Engineer: The target is the ribonuclease P protein component from Alphaproteobacteria: MIERLKKRADFLQAARGKRAAMPGLVLQMRPHQEKDGDSPFRVGFTVTKKVGNAVVRNRAKRRLRAAAEAMLPRYGLPGRDYVVIGRAGTLSRPFALLLGDLERALAKVHGRAHLSPSDPSIPGSAVSETHPDDDRRKS

The starting nanobody, numbered sequentially along its chain, is: QLQLVESGGGLVQAGGSMRLSCAASGFTGIFTMGWHRQAPGKQRELVAKIGIAYIEYDDSVKGRFTISRDNTKNTVYLQMNSLKVEDTAVYYCAAWVARRDKLVDYWGQGTQVTVSS

Computed backbone of the complex, before any changes:
Amino acid sequence: MIERLKKRADFLQAARGKRAAMPGLVLQMRPHQEKDGDSPFRVGFTVTKKVGNAVVRNRAKRRLRAAAEAMLPRYGLPGRDYVVIGRAGTLSRPFALLLGDLERALAKVHGRAHLSPSDPSIPGSAVSETHPDDDRRKS
Amino acid sequence: QLQLVESGGGLVQAGGSMRLSCAASGFTGIFTMGWHRQAPGKQRELVAKIGIAYIEYDDSVKGRFTISRDNTKNTVYLQMNSLKVEDTAVYYCAAWVARRDKLVDYWGQGTQVTVSS
Repeated sequence: MIERLKKRADFLQAARGKRAAMPGLVLQMRPHQEKDGDSPFRVGFTVTKKVGNAVVRNRAKRRLRAAAEAMLPRYGLPGRDYVVIGRAGTLSRPFALLLGDLERALAKVHGRAHLSPSDPSIPGSAVSETHPDDDRRKS
Repeated sequence: QLQLVESGGGLVQAGGSMRLSCAASGFTGIFTMGWHRQAPGKQRELVAKIGIAYIEYDDSVKGRFTISRDNTKNTVYLQMNSLKVEDTAVYYCAAWVARRDKLVDYWGQGTQVTVSS
């Protein structure tokens, strides 16, 4: 479902954009320069060589893809390229915290205020219905 | 013993206020908590959801409802002000829990909110 970055040049351009470093990942983002601002967002994944061998890096990429698939359909903005970068902590960080890292990183690169645990005042956009309607349909 | 326990529902006059609470016990890995509601004959719909950096409201409740979270108690609250008859529904607490690189949703039993004119 999510369109992927494929070209090396697009990865290099995203690295020149906005950046957020979190314990479990680094997120880069740039607006498309050559495309309509309404075009679908795209996402790429890389993992630094310091994380480990190919088996370890592929496992890290799998975790980052799972996090992106959970988050970007809701929070990704059209006309943007995102790169999610794995780091040493990507494998060991509990998945809930990895999701939180991505959420905070998205807020930062989009220029939105970061919620504190005690300040829920920032309103969201319209909500996806993909999670919650699974088990209680027979009311 | 994974439980979501709602409290605070009941009967209220239109224009009134009510506060719902939902306590999560036995969970590790809760990412997001929130509230859905289901009116008679209608599908369950999202009311409000609170994550780490984003809060989301259904358009019909914006400005009237406020979701908040007490991380020390694993508890989420829904403050409902300026209640309308259309807000009458069973309100369900939901938790989205990370397990092995997946999100799994859990639901409470629901609490009835009835708004009389």

Analyst: All structures and outcomes here are computed predictions, not binding measurements.

Engineer: What's F31E+G51L+D105M in the binder likely to do to binding?

Analyst: Likely diminish it. In the starting baseline, F31 in CDR1 rests against target M71 and L99, G51 in CDR2 grazes target E103, and D105 in CDR3 makes no lasting contact. The variant cannot be placed reliably, and no single substitution can be blamed.

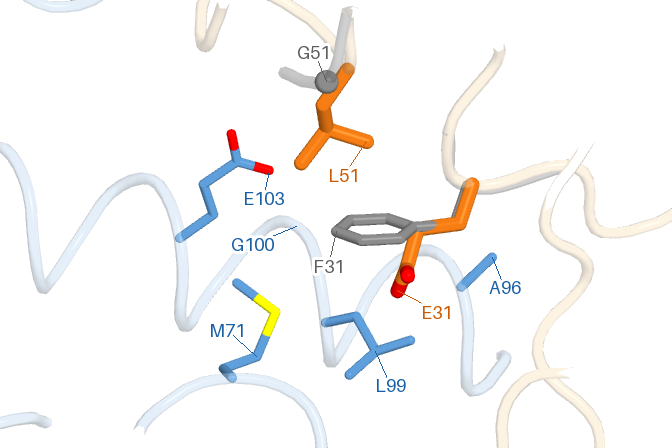
F31E and G51L overlaid on the baseline pose near target M71, L99 and E103, with old side chains gray, new ones orange and target residues blue. Only one of the repeated predictions is pictured each time, with dashes for its possible hydrogen bonds; a bond that most other predictions lack is treated as absent in the text.

Engineer: Does I52T strengthen binding?

Analyst: No, predicted binding gets weaker. I52 in CDR2 lies against target G100 and R104, with a backbone hydrogen bond to E103. With threonine there is no dependable pose to explain the loss.

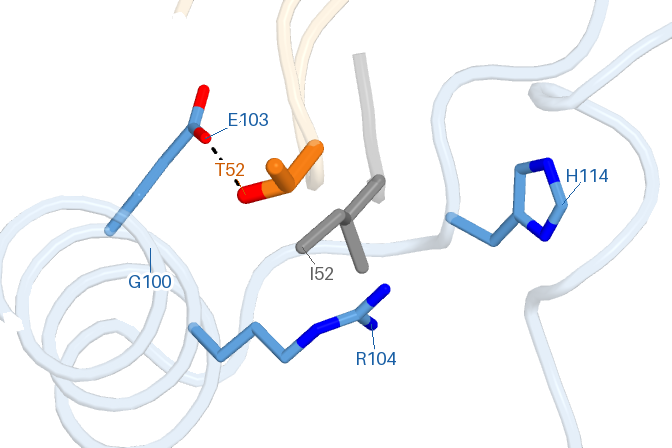
I52T beside target G100, E103 and R104.

Engineer: Describe the change in predicted affinity from R100G.

Analyst: It rises, making this the baseline. The CDR3 arginine has no stable partner, and glycine only brushes target F95. The binder shifts, however: its I55 and E56 gain a backbone hydrogen bond and a salt bridge, respectively, with target R112, and its L103 meets target R74. Glycine may let the loop settle better.

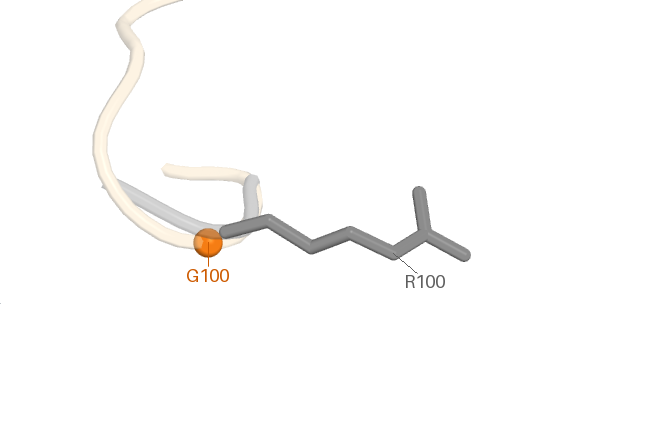
R100G, with the old binder overlaid on the new pose and no target residue close enough to draw.

Engineer: What's I52T+Y54I+D101L likely to do?

Analyst: Likely enhance binding greatly, and all three join the baseline. In CDR3, D101 touches only target F95, whereas leucine also reaches R62, R63 and A66, plausibly suiting the nonpolar parts of those side chains. In CDR2, T52 regains packing on target G100 and R104. I54 stays on target Y75 and E103 but lacks tyrosine's hydrogen bonds to H110 and R112. The pose shifts, restoring binder E56's salt bridge to target R74. Credit belongs to the combination, although I52T alone hurts the starting design.

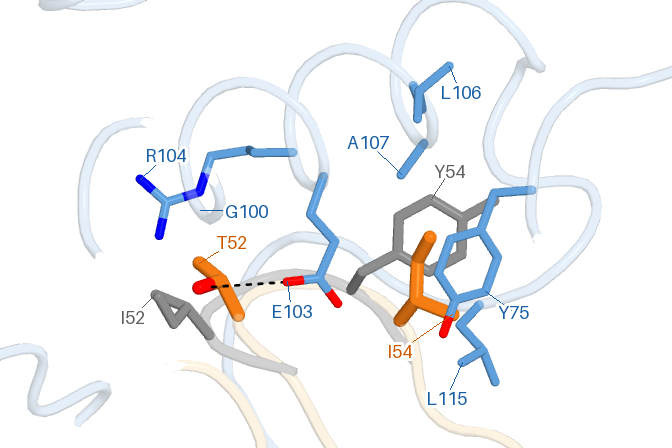
Y54I and I52T near target Y75, G100, E103 and R104.

Engineer: Does A98H strengthen binding?

Analyst: No, predicted binding gets much weaker. A98 in CDR3 sits against target F95 and A96, and histidine yields no trustworthy pose. Its ring is probably too bulky there.

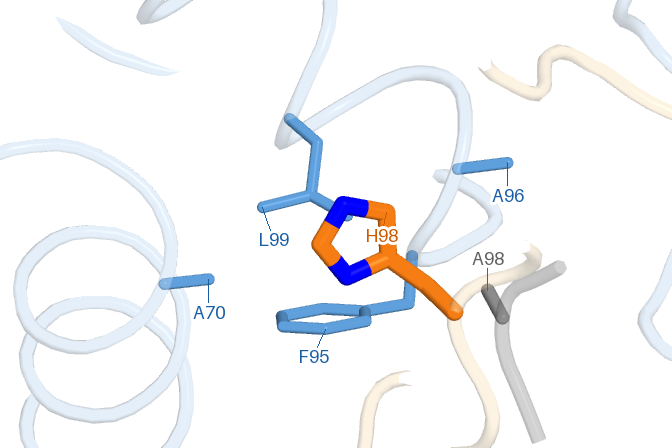
A98H overlaid on the baseline pose near target F95 and A96.

Engineer: How does predicted affinity change with F31Y?

Analyst: It rises, and Y31 enters the baseline. The pose shifts, but the ring stays against target M71 and L99 while gaining a hydrogen bond to E103. Tyrosine seems suited to a hydrophobic patch with an acidic edge.

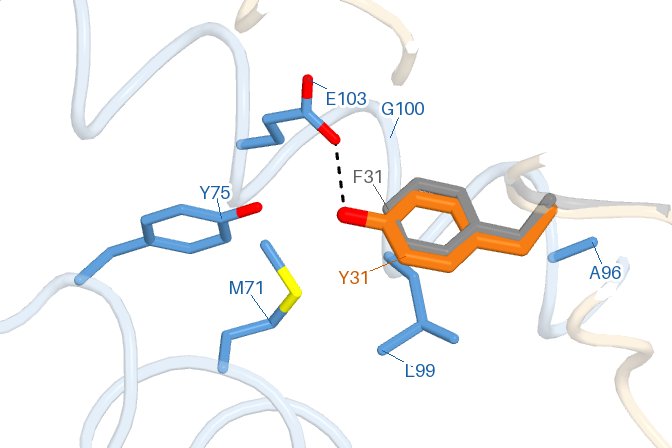
F31Y beside target M71, L99 and E103.

Engineer: What's I30Q likely to do to binding?

Analyst: Likely diminish it sharply. I30 in CDR1 only skims target A96, while glutamine meets L97 in a different binding pose. Isoleucine may help shape the loop, since its slight contact hardly explains the loss.

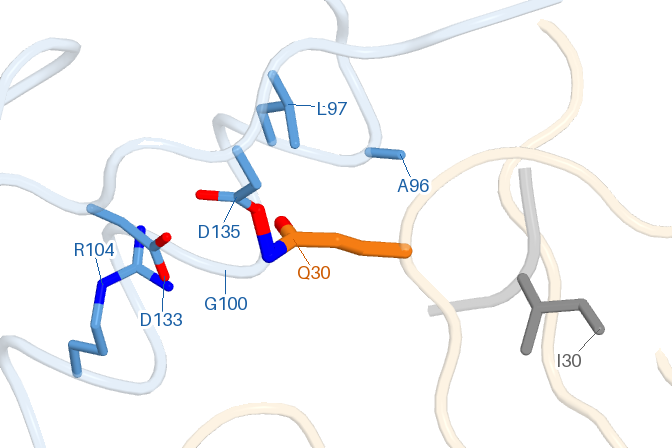
I30Q near target A96 and L97.

Engineer: Does Y31E+I55V+L101R strengthen binding?

Analyst: No, predicted binding is far weaker. Binder E31 replaces the hydrogen bond to target E103 with a nearby like charge, and binder R101 brings positive charge beside target R62. Neither residue at CDR2 position 55 holds a contact, and binder E56 loses target R74 and Y75. Repulsion is plausible, but the substitutions aren't separated.

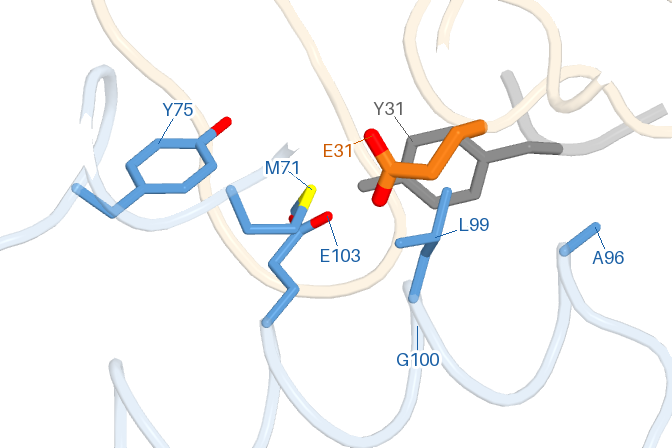
Y31E near target M71, L99 and E103.

Engineer: Describe the change in predicted affinity from K49R.

Analyst: It holds about steady, so the baseline keeps K49. Despite a shift in pose, either CDR2 residue puts a positive charge near target R74, which may be why little changes.

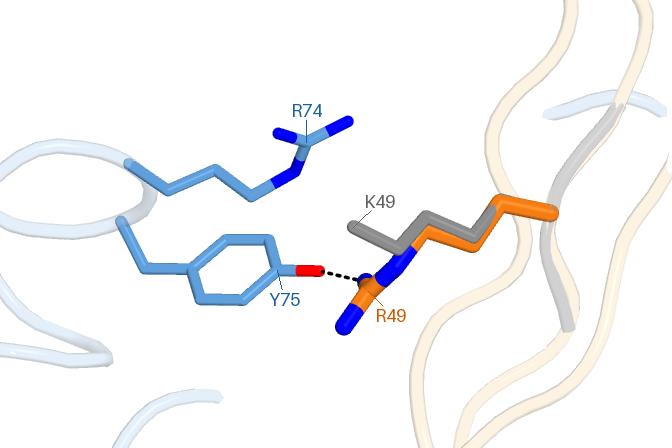
K49R beside target R74 and Y75.

Engineer: What's Y31S likely to do to binding?

Analyst: Likely diminish it. Serine just grazes target L99, giving up the packing on M71 and the hydrogen bond to E103. Binder E56 also loses target Y75. A hydroxyl apparently isn't enough without the ring's bulk and reach.

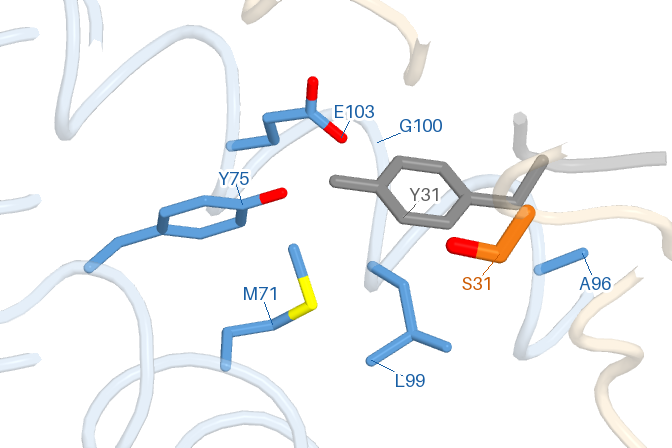
Y31S near target M71, L99 and E103.

Engineer: Does Y31S+G51F+I55N strengthen binding?

Analyst: No, predicted binding gets much weaker, with no reliable pose. Y31S is already costly alone, and binder I55 has no firm contact to lose. Phenylalanine may crowd the spot where binder G51 approaches target E103, though its share is uncertain.

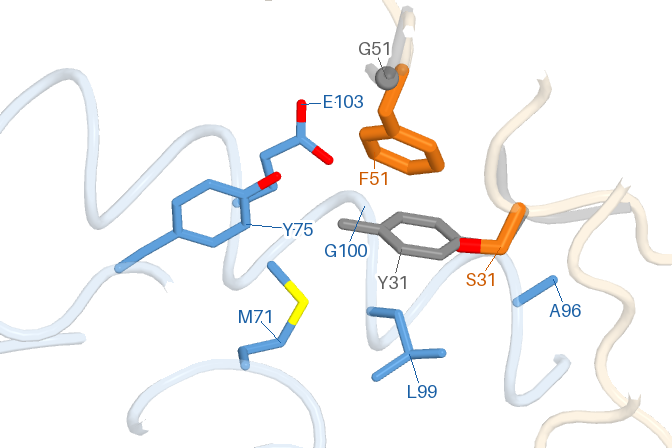
Y31S and G51F overlaid on the baseline pose near target M71, Y75 and E103.

Engineer: How does predicted affinity respond to Y31F+T52F+L101M?

Analyst: It falls. Binder F31 keeps its packing but cannot hydrogen-bond to target E103. Binder F52 trades target R104 for L97, while binder M101 keeps leucine's partners. The missing hydroxyl fits the F31Y result, but the other substitutions may contribute.

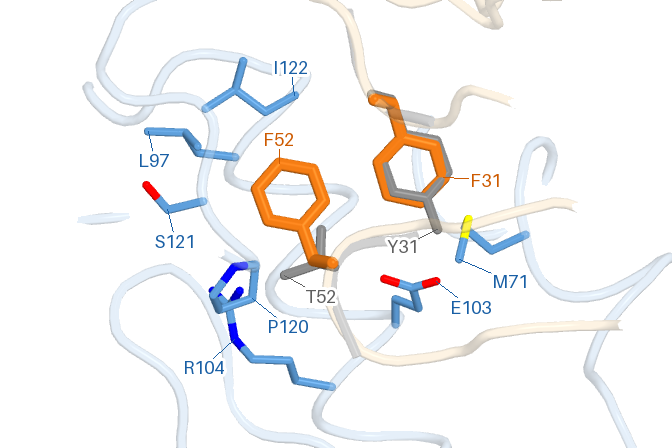
T52F and Y31F near target M71, L97, E103 and R104.

Engineer: What's K49D likely to do to binding?

Analyst: Likely diminish it greatly. Lysine sits near target R74, yet aspartate pairs with target R62 and R65 instead, in a different pose. Those salt bridges apparently don't compensate for leaving the baseline arrangement.

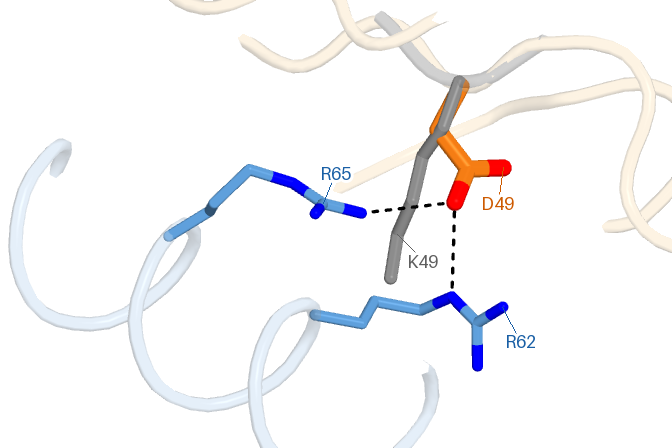
K49D with target R62 and R65.

Engineer: Does A53R strengthen binding?

Analyst: No, predicted binding gets weaker. This CDR2 arginine keeps alanine's contacts with target E103 and R104, adding A107 and a backbone hydrogen bond with L115. The binder shifts and its T52 leaves target G100, but the contacts don't clearly explain the decline.

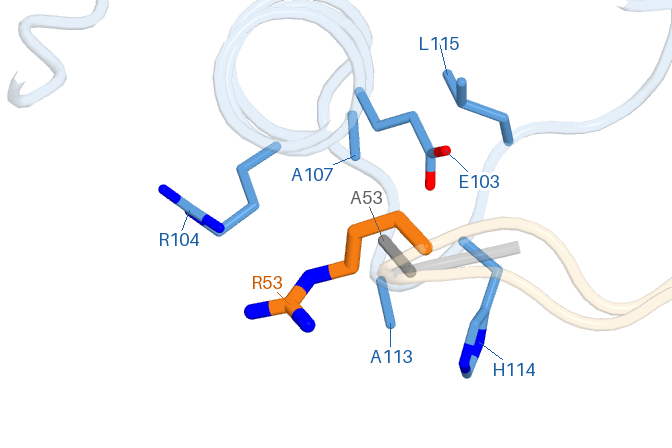
A53R near target E103, R104, A107 and L115.

Engineer: Describe the change in predicted affinity from T52D.

Analyst: It holds about steady, and T52 stays. Aspartate preserves the packing on target G100 and R104 and the backbone bond to E103, adding a salt bridge with R104. The cost of taking a charge out of water may offset that gain.

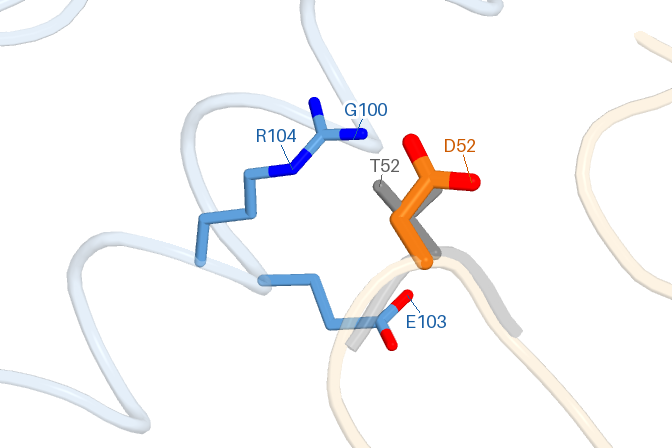
T52D beside target G100, E103 and R104.

Engineer: What's T52N+A53M+E56Y likely to do to binding?

Analyst: Likely diminish it severely. E56 in CDR2 has a salt bridge to target R74 and a hydrogen bond to Y75, whereas tyrosine merely brushes target P117. Binder N52 loses target G100, and binder M53 reaches target A107 and L115, as arginine does. Losing glutamate's bonds may matter most, but no variant isolates that.

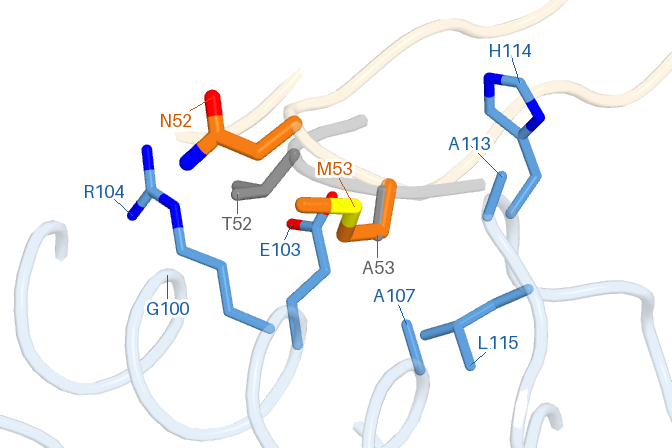
A53M and T52N near target G100, E103, R104 and L115.

Engineer: Does Y31F+A98V+L101M strengthen binding?

Analyst: No, predicted binding is far weaker. On the target side, E103 loses its hydrogen bonds from binder positions 31 and 54, F95 loses contact with position 98, and R62 with position 101. Valine may be too large at 98, echoing histidine, though it isn't changed alone.

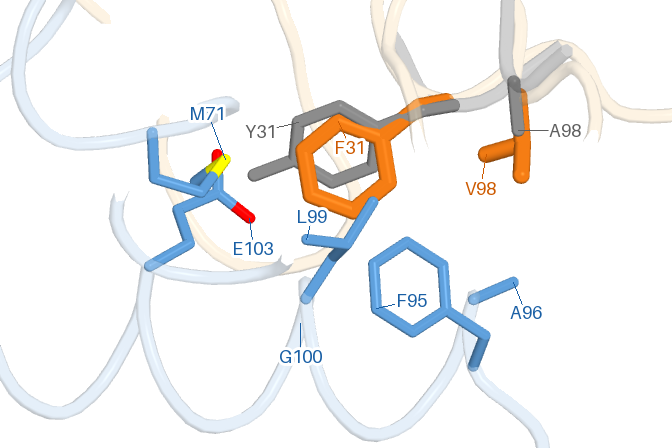
Y31F and A98V near target M71, F95, A96 and E103.

Engineer: How does predicted affinity change with G51D?

Analyst: It falls steeply, and no convincing pose emerges. Binder G51 lightly touches target E103, so aspartate could be repelled. Since variants with leucine or phenylalanine here also fare worse, limited room or a need for glycine's backbone flexibility is the broader possibility.

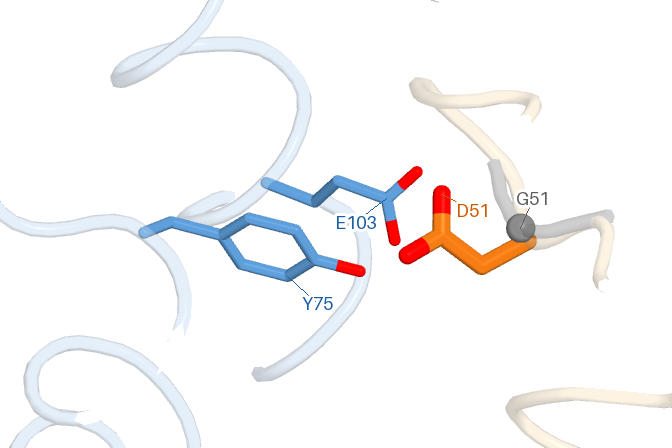
G51D overlaid on the baseline pose near target Y75 and E103.

Engineer: Which design comes out best overall?

Analyst: The one carrying F31Y+I52T+Y54I+R100G+D101L, with a confidently modelled interface and far better predicted binding than the start: QLQLVESGGGLVQAGGSMRLSCAASGFTGIYTMGWHRQAPGKQRELVAKIGTAIIEYDDSVKGRFTISRDNTKNTVYLQMNSLKVEDTAVYYCAAWVARGLKLVDYWGQGTQVTVSS

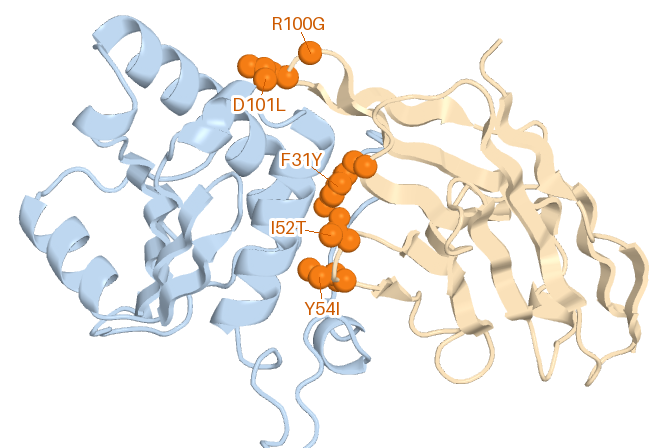
The final complex, with the target pale blue, the binder pale orange and side chains differing from the start as orange spheres.

Engineer: What does this target want from a binder?

Analyst: The predictions favor nonpolar packing on its helices, supported by well-placed polar bonds. In CDR1, that means tyrosine at 31, covering target M71 and L99 and bonding to E103.

In CDR2, the backbones of T52, A53 and I54 also bond to target E103. Position 52 accepts threonine or aspartate, and 53 does best as alanine among the residues tried. Binder I54 packs against target Y75, and glutamate at binder 56 engages target R74 and Y75.

In CDR3, they favor a small alanine at 98 against target F95 and A96, glycine at 100, and leucine at 101 across target R62, R63, A66 and F95, with binder L103 on target L99. The preferences at binder 54, 56 and 101 rest on combined substitutions.

They disfavor replacing binder G51, enlarging A53 or A98, putting glutamine at 30 or aspartate at 49, and probably adding like charges beside target E103 or R62. An extra salt bridge or more contacts need not improve predicted binding.